Fitting a nanobody to a loop and its neighboring helices on RecX

A phenylalanine sits on a loop of the regulatory protein RecX from Eubacteriales, just past the end of a helix. Its ring lies beside a helical surface of leucines, an alanine and several charged residues, and this was the site for a nanobody design. All structures and outcomes here were computed, and none has been tested in the lab.

The target sequence: MMRRARDVQSPDLRTLSREELEEVYRKTLDLAAKLLSYRALSASALREKLIDKGCAEEAADYALAYLQEHGFQDDRKYAESTVRSYTRRGYGTLRIRQELRRRGIERDDADAVMEDCEPDLDAMLALLDKRLHGDLSDRKEVNKAVAALQRRGFLWEDIRRALNEYGASIDADFD

The starting nanobody: QVQLQESGGGLVQAGGSLRLSCAASGNTSSIFIMGWYRQAPGKEREFVAAILRSGLTKYADSVKGRFTISRDNAKNTVYLQMNSLKPEDTAVYYCASDDDDYWGQGTQVTVSS

Co-folded model of the target and the binder:
Amino acid sequence: MMRRARDVQSPDLRTLSREELEEVYRKTLDLAAKLLSYRALSASALREKLIDKGCAEEAADYALAYLQEHGFQDDRKYAESTVRSYTRRGYGTLRIRQELRRRGIERDDADAVMEDCEPDLDAMLALLDKRLHGDLSDRKEVNKAVAALQRRGFLWEDIRRALNEYGASIDADFD
Amino acid sequence: QVQLQESGGGLVQAGGSLRLSCAASGNTSSIFIMGWYRQAPGKEREFVAAILRSGLTKYADSVKGRFTISRDNAKNTVYLQMNSLKPEDTAVYYCASDDDDYWGQGTQVTVSS
């Protein structure tokens, strides 16, 4: 439904006086701002919540445009905050992209915020040390540690680099 | 018509605090967003903080963590609590409503080192 759906989910806005239409738009904007005051939301999630609460699509789109124009809603900033939060929690690139998608962040914004995102090597090394305790000789335990890193969304190439760095740090300590 | 009147400006030493007030009168039922802007001599007016009727706030990066905007809808008044003031905060502070481009006359804030 790329074109406006002519407000099929709510009373027909075309039958309203100008004063009534302004009131509908104002109430929709107030509701949108109230929803954002509870927590940050992507544009698509906020729009979906407004529709679910009975707002006309045109009024929801107006409210979104108004809040975006005034800087109260910004998908790029929301995505940046999400990346920082999930990186700090020890998640890798694949899991972070999945979370951005789940939150309704469009691909262009997700690609832009992930462009400068480097995998957290220290987070991977900490998980390796927690599971292996400096012992790389047990292949079964190493495979389990690799699987744990993969479940957190790290790419194999990054995990391999972390394993190499971990091994190097163990050799230095034995000297 | 909406009239906006600022108060609370003055001279303060760096590290000090001031609280600005902006009282709105007239047809205030239509006011959705209120905010503060500032203009230092020879510079363009810049955004400081804004607050929606719902209480949702937004701040310029230069003041985040030091300034707090709040709103009393019953009094149609917006406050700007300014803490940890720096000489670069020196400016005329203007209250504004974005809905109809209403502006106050401004209140001077001067922060001495």

Residues are numbered sequentially along each chain, without an antibody numbering scheme. In the starting model, the nanobody's Ile33, Leu52, Leu56 and Lys58 gathered around that phenylalanine, the target's Phe72. The nanobody's Phe32 lay against the helices, and its Arg53 formed a salt bridge with the target's Asp30. Each round mutated the parent sequence, meaning the best nanobody so far, and was judged against it.

Round one put methionine in place of Ile33 in CDR1, glutamine in place of Leu56 in CDR2 and glutamine in place of Asp98 in CDR3. The calculation strongly disfavored the variant and found no reliable binding position. Leu56 had rested on the target's Leu36 and Phe72, a greasy spot that a polar amide may suit poorly, though three simultaneous mutations left the cause open.

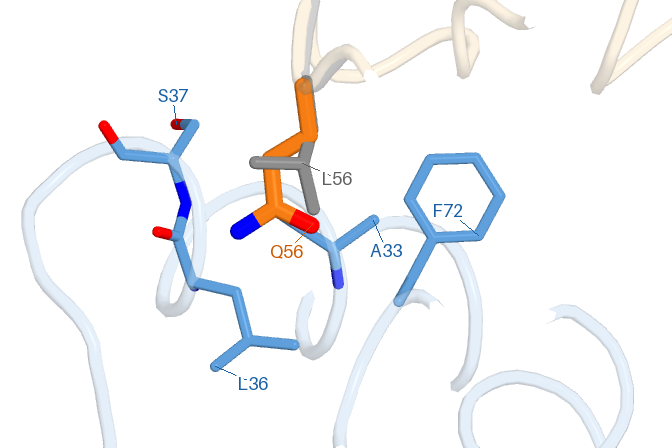
Glutamine (orange) in place of Leu56 (gray), overlaid on the parent's pose, with the target's Ala33, Leu36, Ser37 and Phe72 in blue. Only one of the repeated predictions is pictured each time, with dashes for its possible hydrogen bonds; the text counts only contacts that most of the models share.

Round two tried tyrosine in place of Leu52 and serine in place of Thr57, both in CDR2. This nanobody was predicted to bind much more weakly, and its placement was uncertain. Leu52 had pressed on the target's Phe72, which Thr57 only grazed, so the bulky new ring was the likelier culprit.

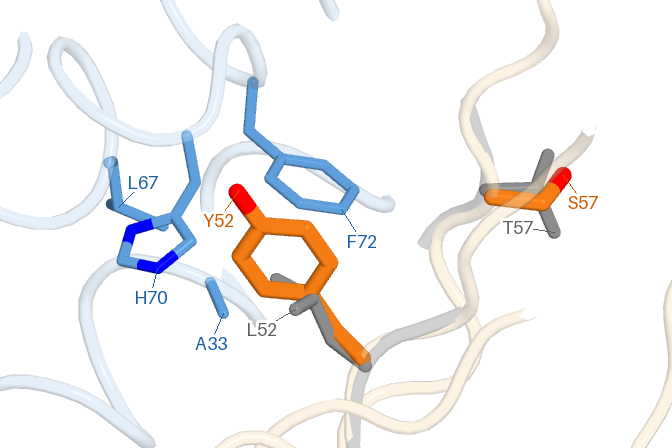
Tyrosine in place of Leu52 and serine in place of Thr57, overlaid on the parent's pose near the target's Ala33, Leu67, His70 and Phe72.

In round three, with isoleucine in place of Phe32, valine in place of Leu56 and methionine in place of Asp99 in CDR3, the modelled interaction got weaker. Ile32 gained the target's Arg26 but lost Tyr66, while Val56 kept Leu36 and Phe72 and added Ser37. Met99 leaned on the target's His70, giving up the aspartate's hydrogen bond to Tyr66. That loss may have mattered, but with new contacts appearing too, the explanation was unclear.

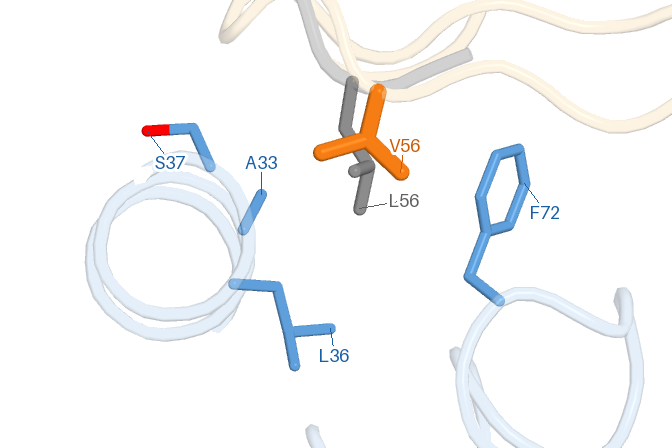
Valine in place of Leu56 beside the target's Ala33, Leu36, Ser37 and Phe72.

Round four made a single mutation, isoleucine in place of Leu56, and the result was expected to be a weaker binder. No dependable pose emerged. Isoleucine is as large and as hydrophobic as leucine but branches closer to the backbone, which suggests that shape mattered against the target's Leu36 and Phe72.

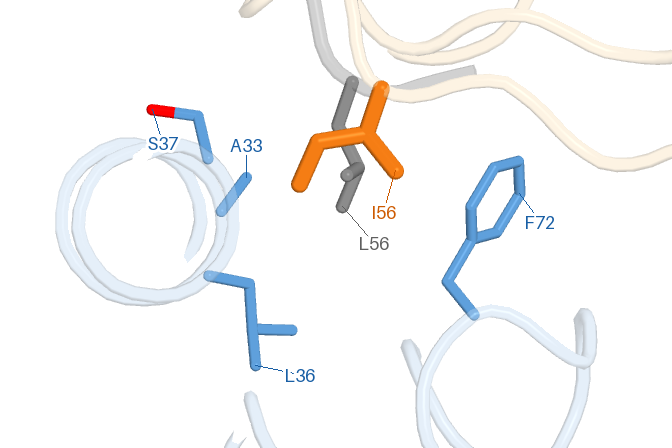
Isoleucine in place of Leu56, with the target's Ala33, Leu36, Ser37 and Phe72.

Round five tested glutamine in place of Leu56 by itself, and the calculation disfavored it. The model again could not settle on a position, probably because an amide is a poor partner for the target's Leu36 and Phe72. The drop was smaller than in round one, so the other mutations there seem to have added to the cost.

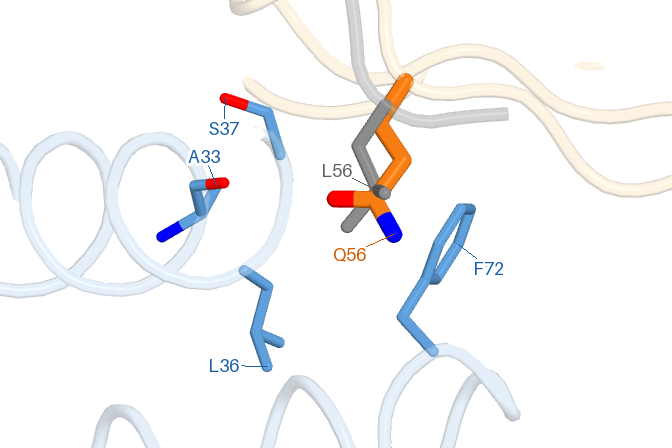
Glutamine in place of Leu56 near the target's Ala33, Leu36, Ser37 and Phe72.

Round six combined glycine in place of Ser30 in CDR1 with alanine in place of Thr57 and asparagine in place of Lys58 in CDR2. Predicted binding was essentially unchanged, and the parent sequence was kept. The nanobody's positions 30 and 57 had little to do with the target before or after. Asn58 reproduced the lysine's hydrogen bond to the backbone of the target's His70 and its contact with Gly71 and Phe72, so a positive charge seemed dispensable there.

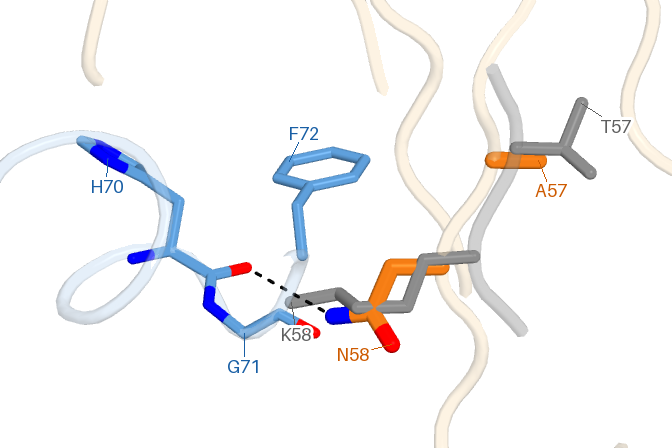
Asparagine in place of Lys58 and alanine in place of Thr57, by the target's His70, Gly71 and Phe72.

Round seven brought methionine in place of Phe32 and arginine in place of Lys58. The pair was predicted to bind more tightly and became the parent sequence. Met32 lay on the target's Arg26 and Leu29, where the ring had touched Leu29, Asp30 and Tyr66. Arg58, with more hydrogen bond donors than lysine, bonded to the backbone of the target's Gly71 as well as His70. Either mutation could have helped, and the gain came even though the nanobody's Asp99 lost its bond to Tyr66 and drew near the target's like-charged Glu69.

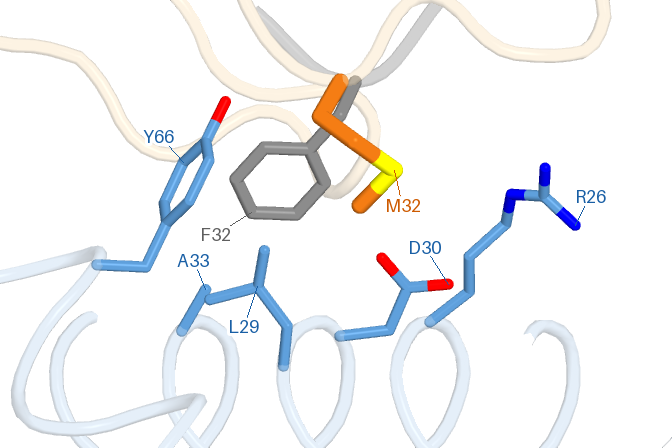
Methionine in place of Phe32 among the target's Arg26, Leu29, Asp30, Ala33 and Tyr66.

With glutamate in place of Ser54 in CDR2, the only mutation of round eight, the modelled interaction got stronger, and the change was carried forward. The serine had by then only brushed the target's Asp30 and Ala33. The longer glutamate lay against both and reached Lys34. Extra reach plausibly explained the gain, and the lysine's positive charge may have helped, although no salt bridge was seen.

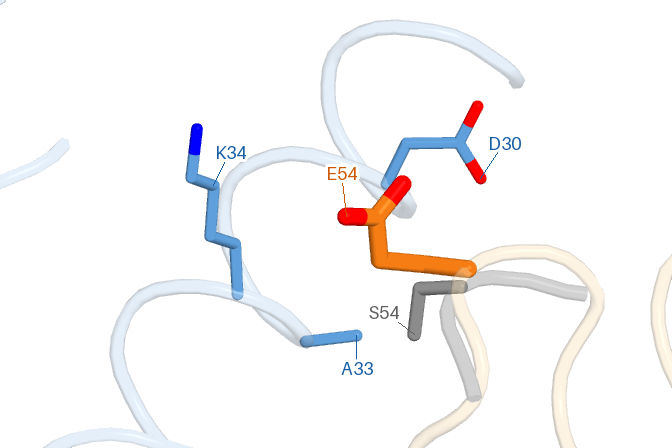
Glutamate in place of Ser54 against the target's Asp30, Ala33 and Lys34.

Round nine introduced asparagine in place of Ala50 and aspartate in place of Arg53, both in CDR2. This was expected to be a far weaker binder, with no trustworthy pose. Arg53 had paired with the target's Asp30, so aspartate presumably turned attraction into repulsion. Asn50 also brought a polar group to the edge of the target's Phe72 and may have shared the blame.

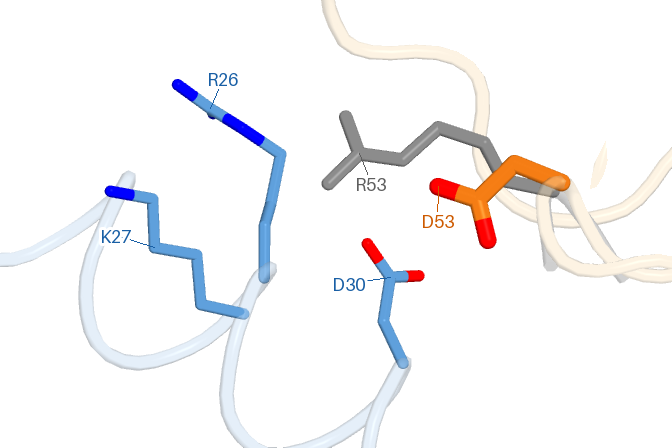
Aspartate in place of Arg53, overlaid on the parent's pose near the target's Arg26, Lys27 and Asp30.

Glutamate in place of Ile33 and aspartate in place of Glu54 made up round ten, which the calculation heavily disfavored. The nanobody had no clear position on the target. Ile33 had covered the target's His70 and Phe72, where burying a charge would probably be costly. The shorter Asp54 may also have lost the reach to the target's Lys34.

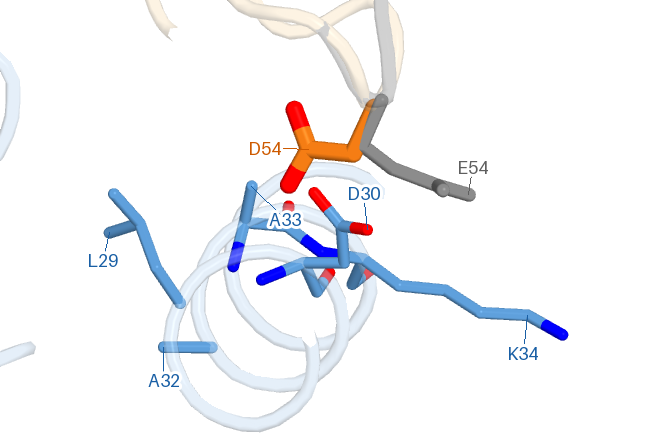
Aspartate in place of Glu54, overlaid on the parent's pose by the target's Asp30, Ala33 and Lys34.

In round eleven, tyrosine went in place of both Arg53 and Leu56, and predicted binding became much weaker. The model offered no convincing arrangement. One mutation removed the partner for the target's Asp30, and the other put a large ring where leucine had fitted among the target's Ala33, Leu36, Ser37 and Phe72. Either could have been enough.

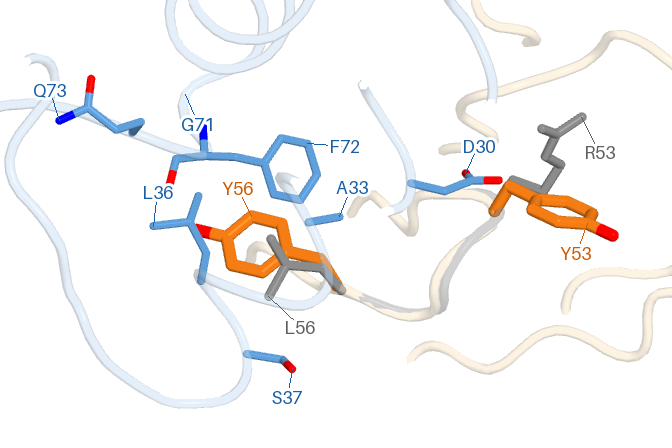
Tyrosines in place of Leu56 and Arg53, overlaid on the parent's pose near the target's Asp30, Leu36, Ser37 and Phe72.

Round twelve used methionine in place of Ile33, alanine in place of Thr57 and serine in place of Asp100 in CDR3. The calculation favored this set, and all three entered the parent sequence. Met33 touched the target's His70 and Phe72 just as isoleucine had, Ala57 stayed marginal, and Ser100 made no lasting contact. The contacts therefore did not explain the gain, though they showed that methionine, also present in round one, could be accommodated.

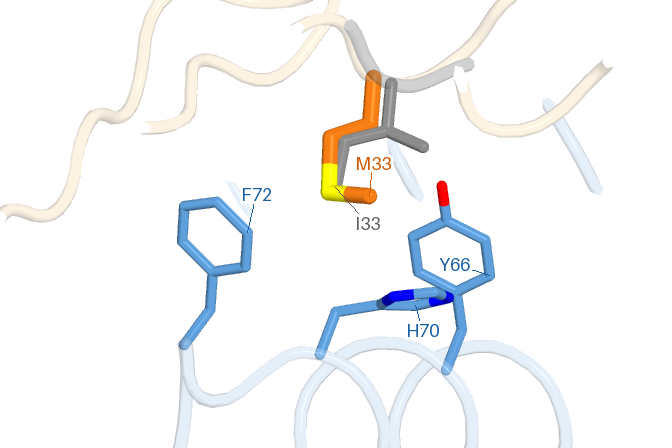
Methionine in place of Ile33 next to the target's Tyr66, His70 and Phe72.

Round thirteen placed glutamate at Ser30 and phenylalanine at Glu54, and the variant was predicted to bind more weakly. Glu30, like the serine, only skimmed the target's Arg26. Phe54 kept contact with the target's Asp30 and Lys34 but lost Ala33. A nonpolar ring may be a poorer match for this charged stretch of helix, although it was not tested alone.

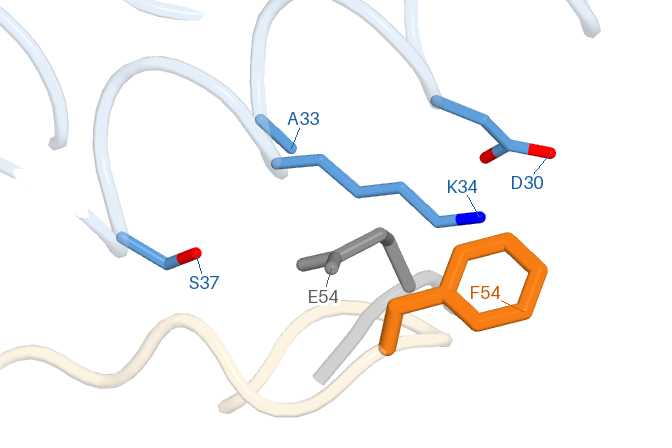
Phenylalanine in place of Glu54 beside the target's Asp30, Ala33, Lys34 and Ser37.

For round fourteen, the mutations were lysine in place of Ser30, glutamine in place of Leu52 and tryptophan in place of Asp98. The modelled interaction weakened sharply, and the pose became unreliable. Gln52 took a hydrophobic partner away from the target's Phe72, and Trp98 removed an aspartate that now hydrogen bonded to the target's Tyr66. Lys30 added positive charge near the target's Arg26, so each was a plausible liability.

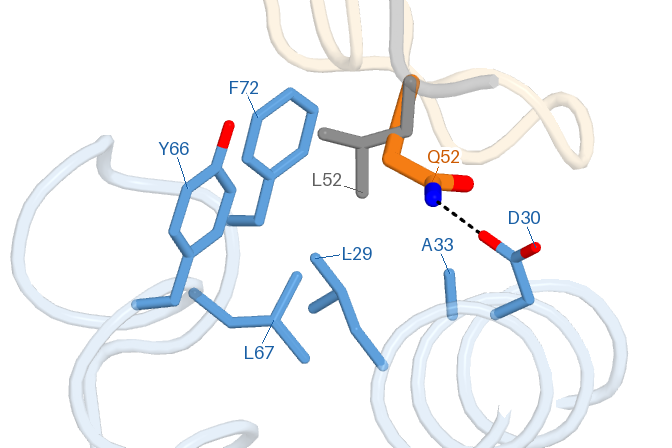
Glutamine in place of Leu52, with the target's Leu29, Ala33, Tyr66, Leu67 and Phe72.

Round fifteen set tyrosine in place of Met32, isoleucine in place of Leu52 and tryptophan in place of Leu56. It was expected to be a much weaker binder and could not be placed with confidence. All three side chains stayed largely hydrophobic, so altered size and shape against the target's Leu29, Leu36 and Phe72 were the likely problem.

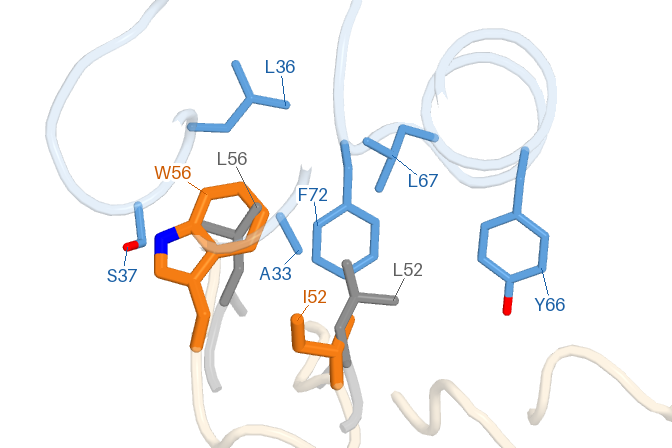
Tryptophan in place of Leu56 and isoleucine in place of Leu52, near the target's Ala33, Leu36, Leu67 and Phe72.

Round sixteen had leucine in place of Arg53, tyrosine in place of Leu56 and glycine in place of Arg58. The calculation disfavored it by a wide margin and left the pose in doubt. Leucine could not form the salt bridge to the target's Asp30, and glycine had no side chain to bond with the His70 backbone. Possible crowding by Tyr56 made the causes hard to separate.

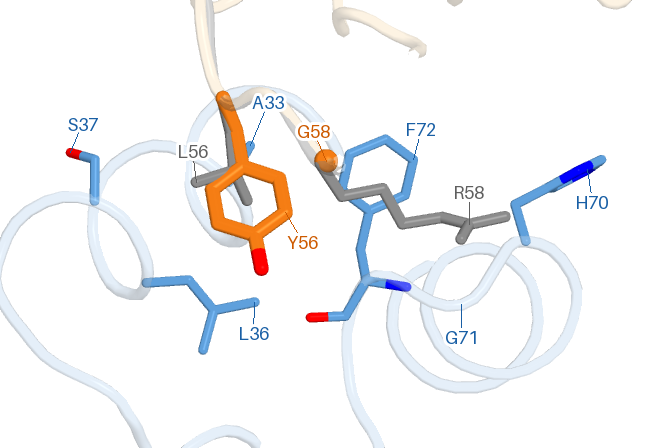
Tyrosine in place of Leu56 and glycine in place of Arg58, overlaid on the parent's pose by the target's Leu36, His70, Gly71 and Phe72.

Round seventeen restored phenylalanine in place of Met32, with nothing else changed, and the nanobody was predicted to bind far more weakly. The ring touched the target's Leu29, Asp30, Ala33 and Tyr66 but lost Arg26, while the nanobody's Leu56 lost its contact with that same Ala33. The rigid ring may have disturbed the neighboring fit. In this background, methionine was clearly the preferred residue.

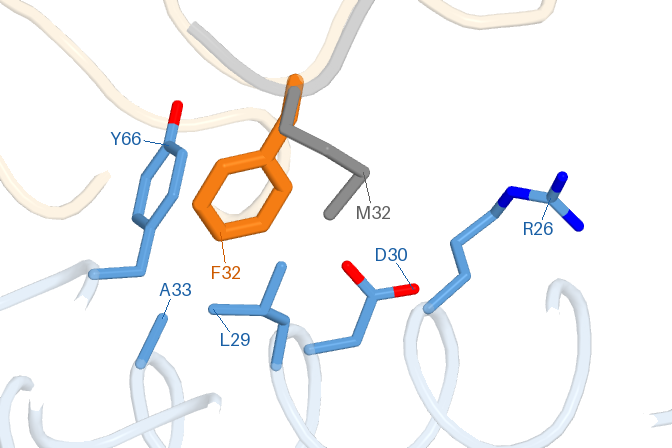
Phenylalanine in place of Met32 among the target's Arg26, Leu29, Asp30, Ala33 and Tyr66.

The best design overall was the one from round twelve, carrying Met32, Met33, Glu54, Ala57, Arg58 and Ser100. It was expected to be a much stronger binder than the starting nanobody, and its interface was modelled with confidence.

Its sequence: QVQLQESGGGLVQAGGSLRLSCAASGNTSSIMMMGWYRQAPGKEREFVAAILREGLARYADSVKGRFTISRDNAKNTVYLQMNSLKPEDTAVYYCASDDSDYWGQGTQVTVSS

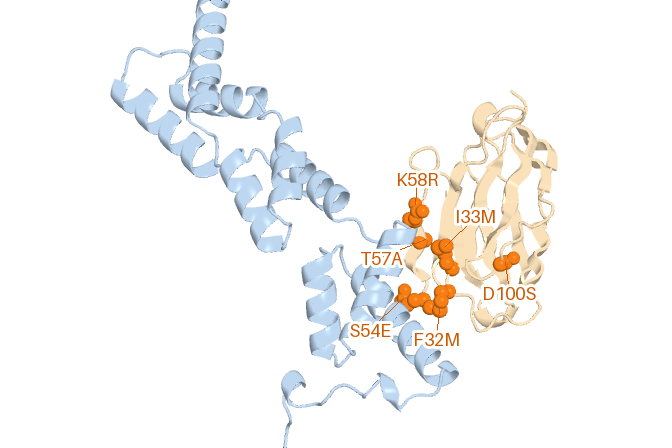
The final complex, with the target in pale blue, the nanobody in pale orange and the side chains that differ from the start as orange spheres.

The predictions favored a binder that surrounds the target's Phe72 with medium-sized hydrophobic side chains: methionine or isoleucine at the nanobody's position 33, and leucine at 52 and 56. The evidence was most direct at 56, where even isoleucine was disfavored. Along the helix, they favored a flexible methionine at 32 against the target's Arg26 and Leu29, arginine at 53 to pair with Asp30, and glutamate at 54 to reach Lys34. Position 58 suited a hydrogen bond donor for the target's loop backbone, with arginine in the best design, and Asp98 supplied a bond to the target's Tyr66.

The calculations argued against aromatic rings at the nanobody's positions 32, 52 and 56, polar or charged replacements for the hydrophobic residues around Phe72, and loss of the salt bridge from Arg53. Many of those mutations were tried only in combination, so the firmest preferences were for Met32, Glu54 and Leu56, each supported by a single-mutation comparison.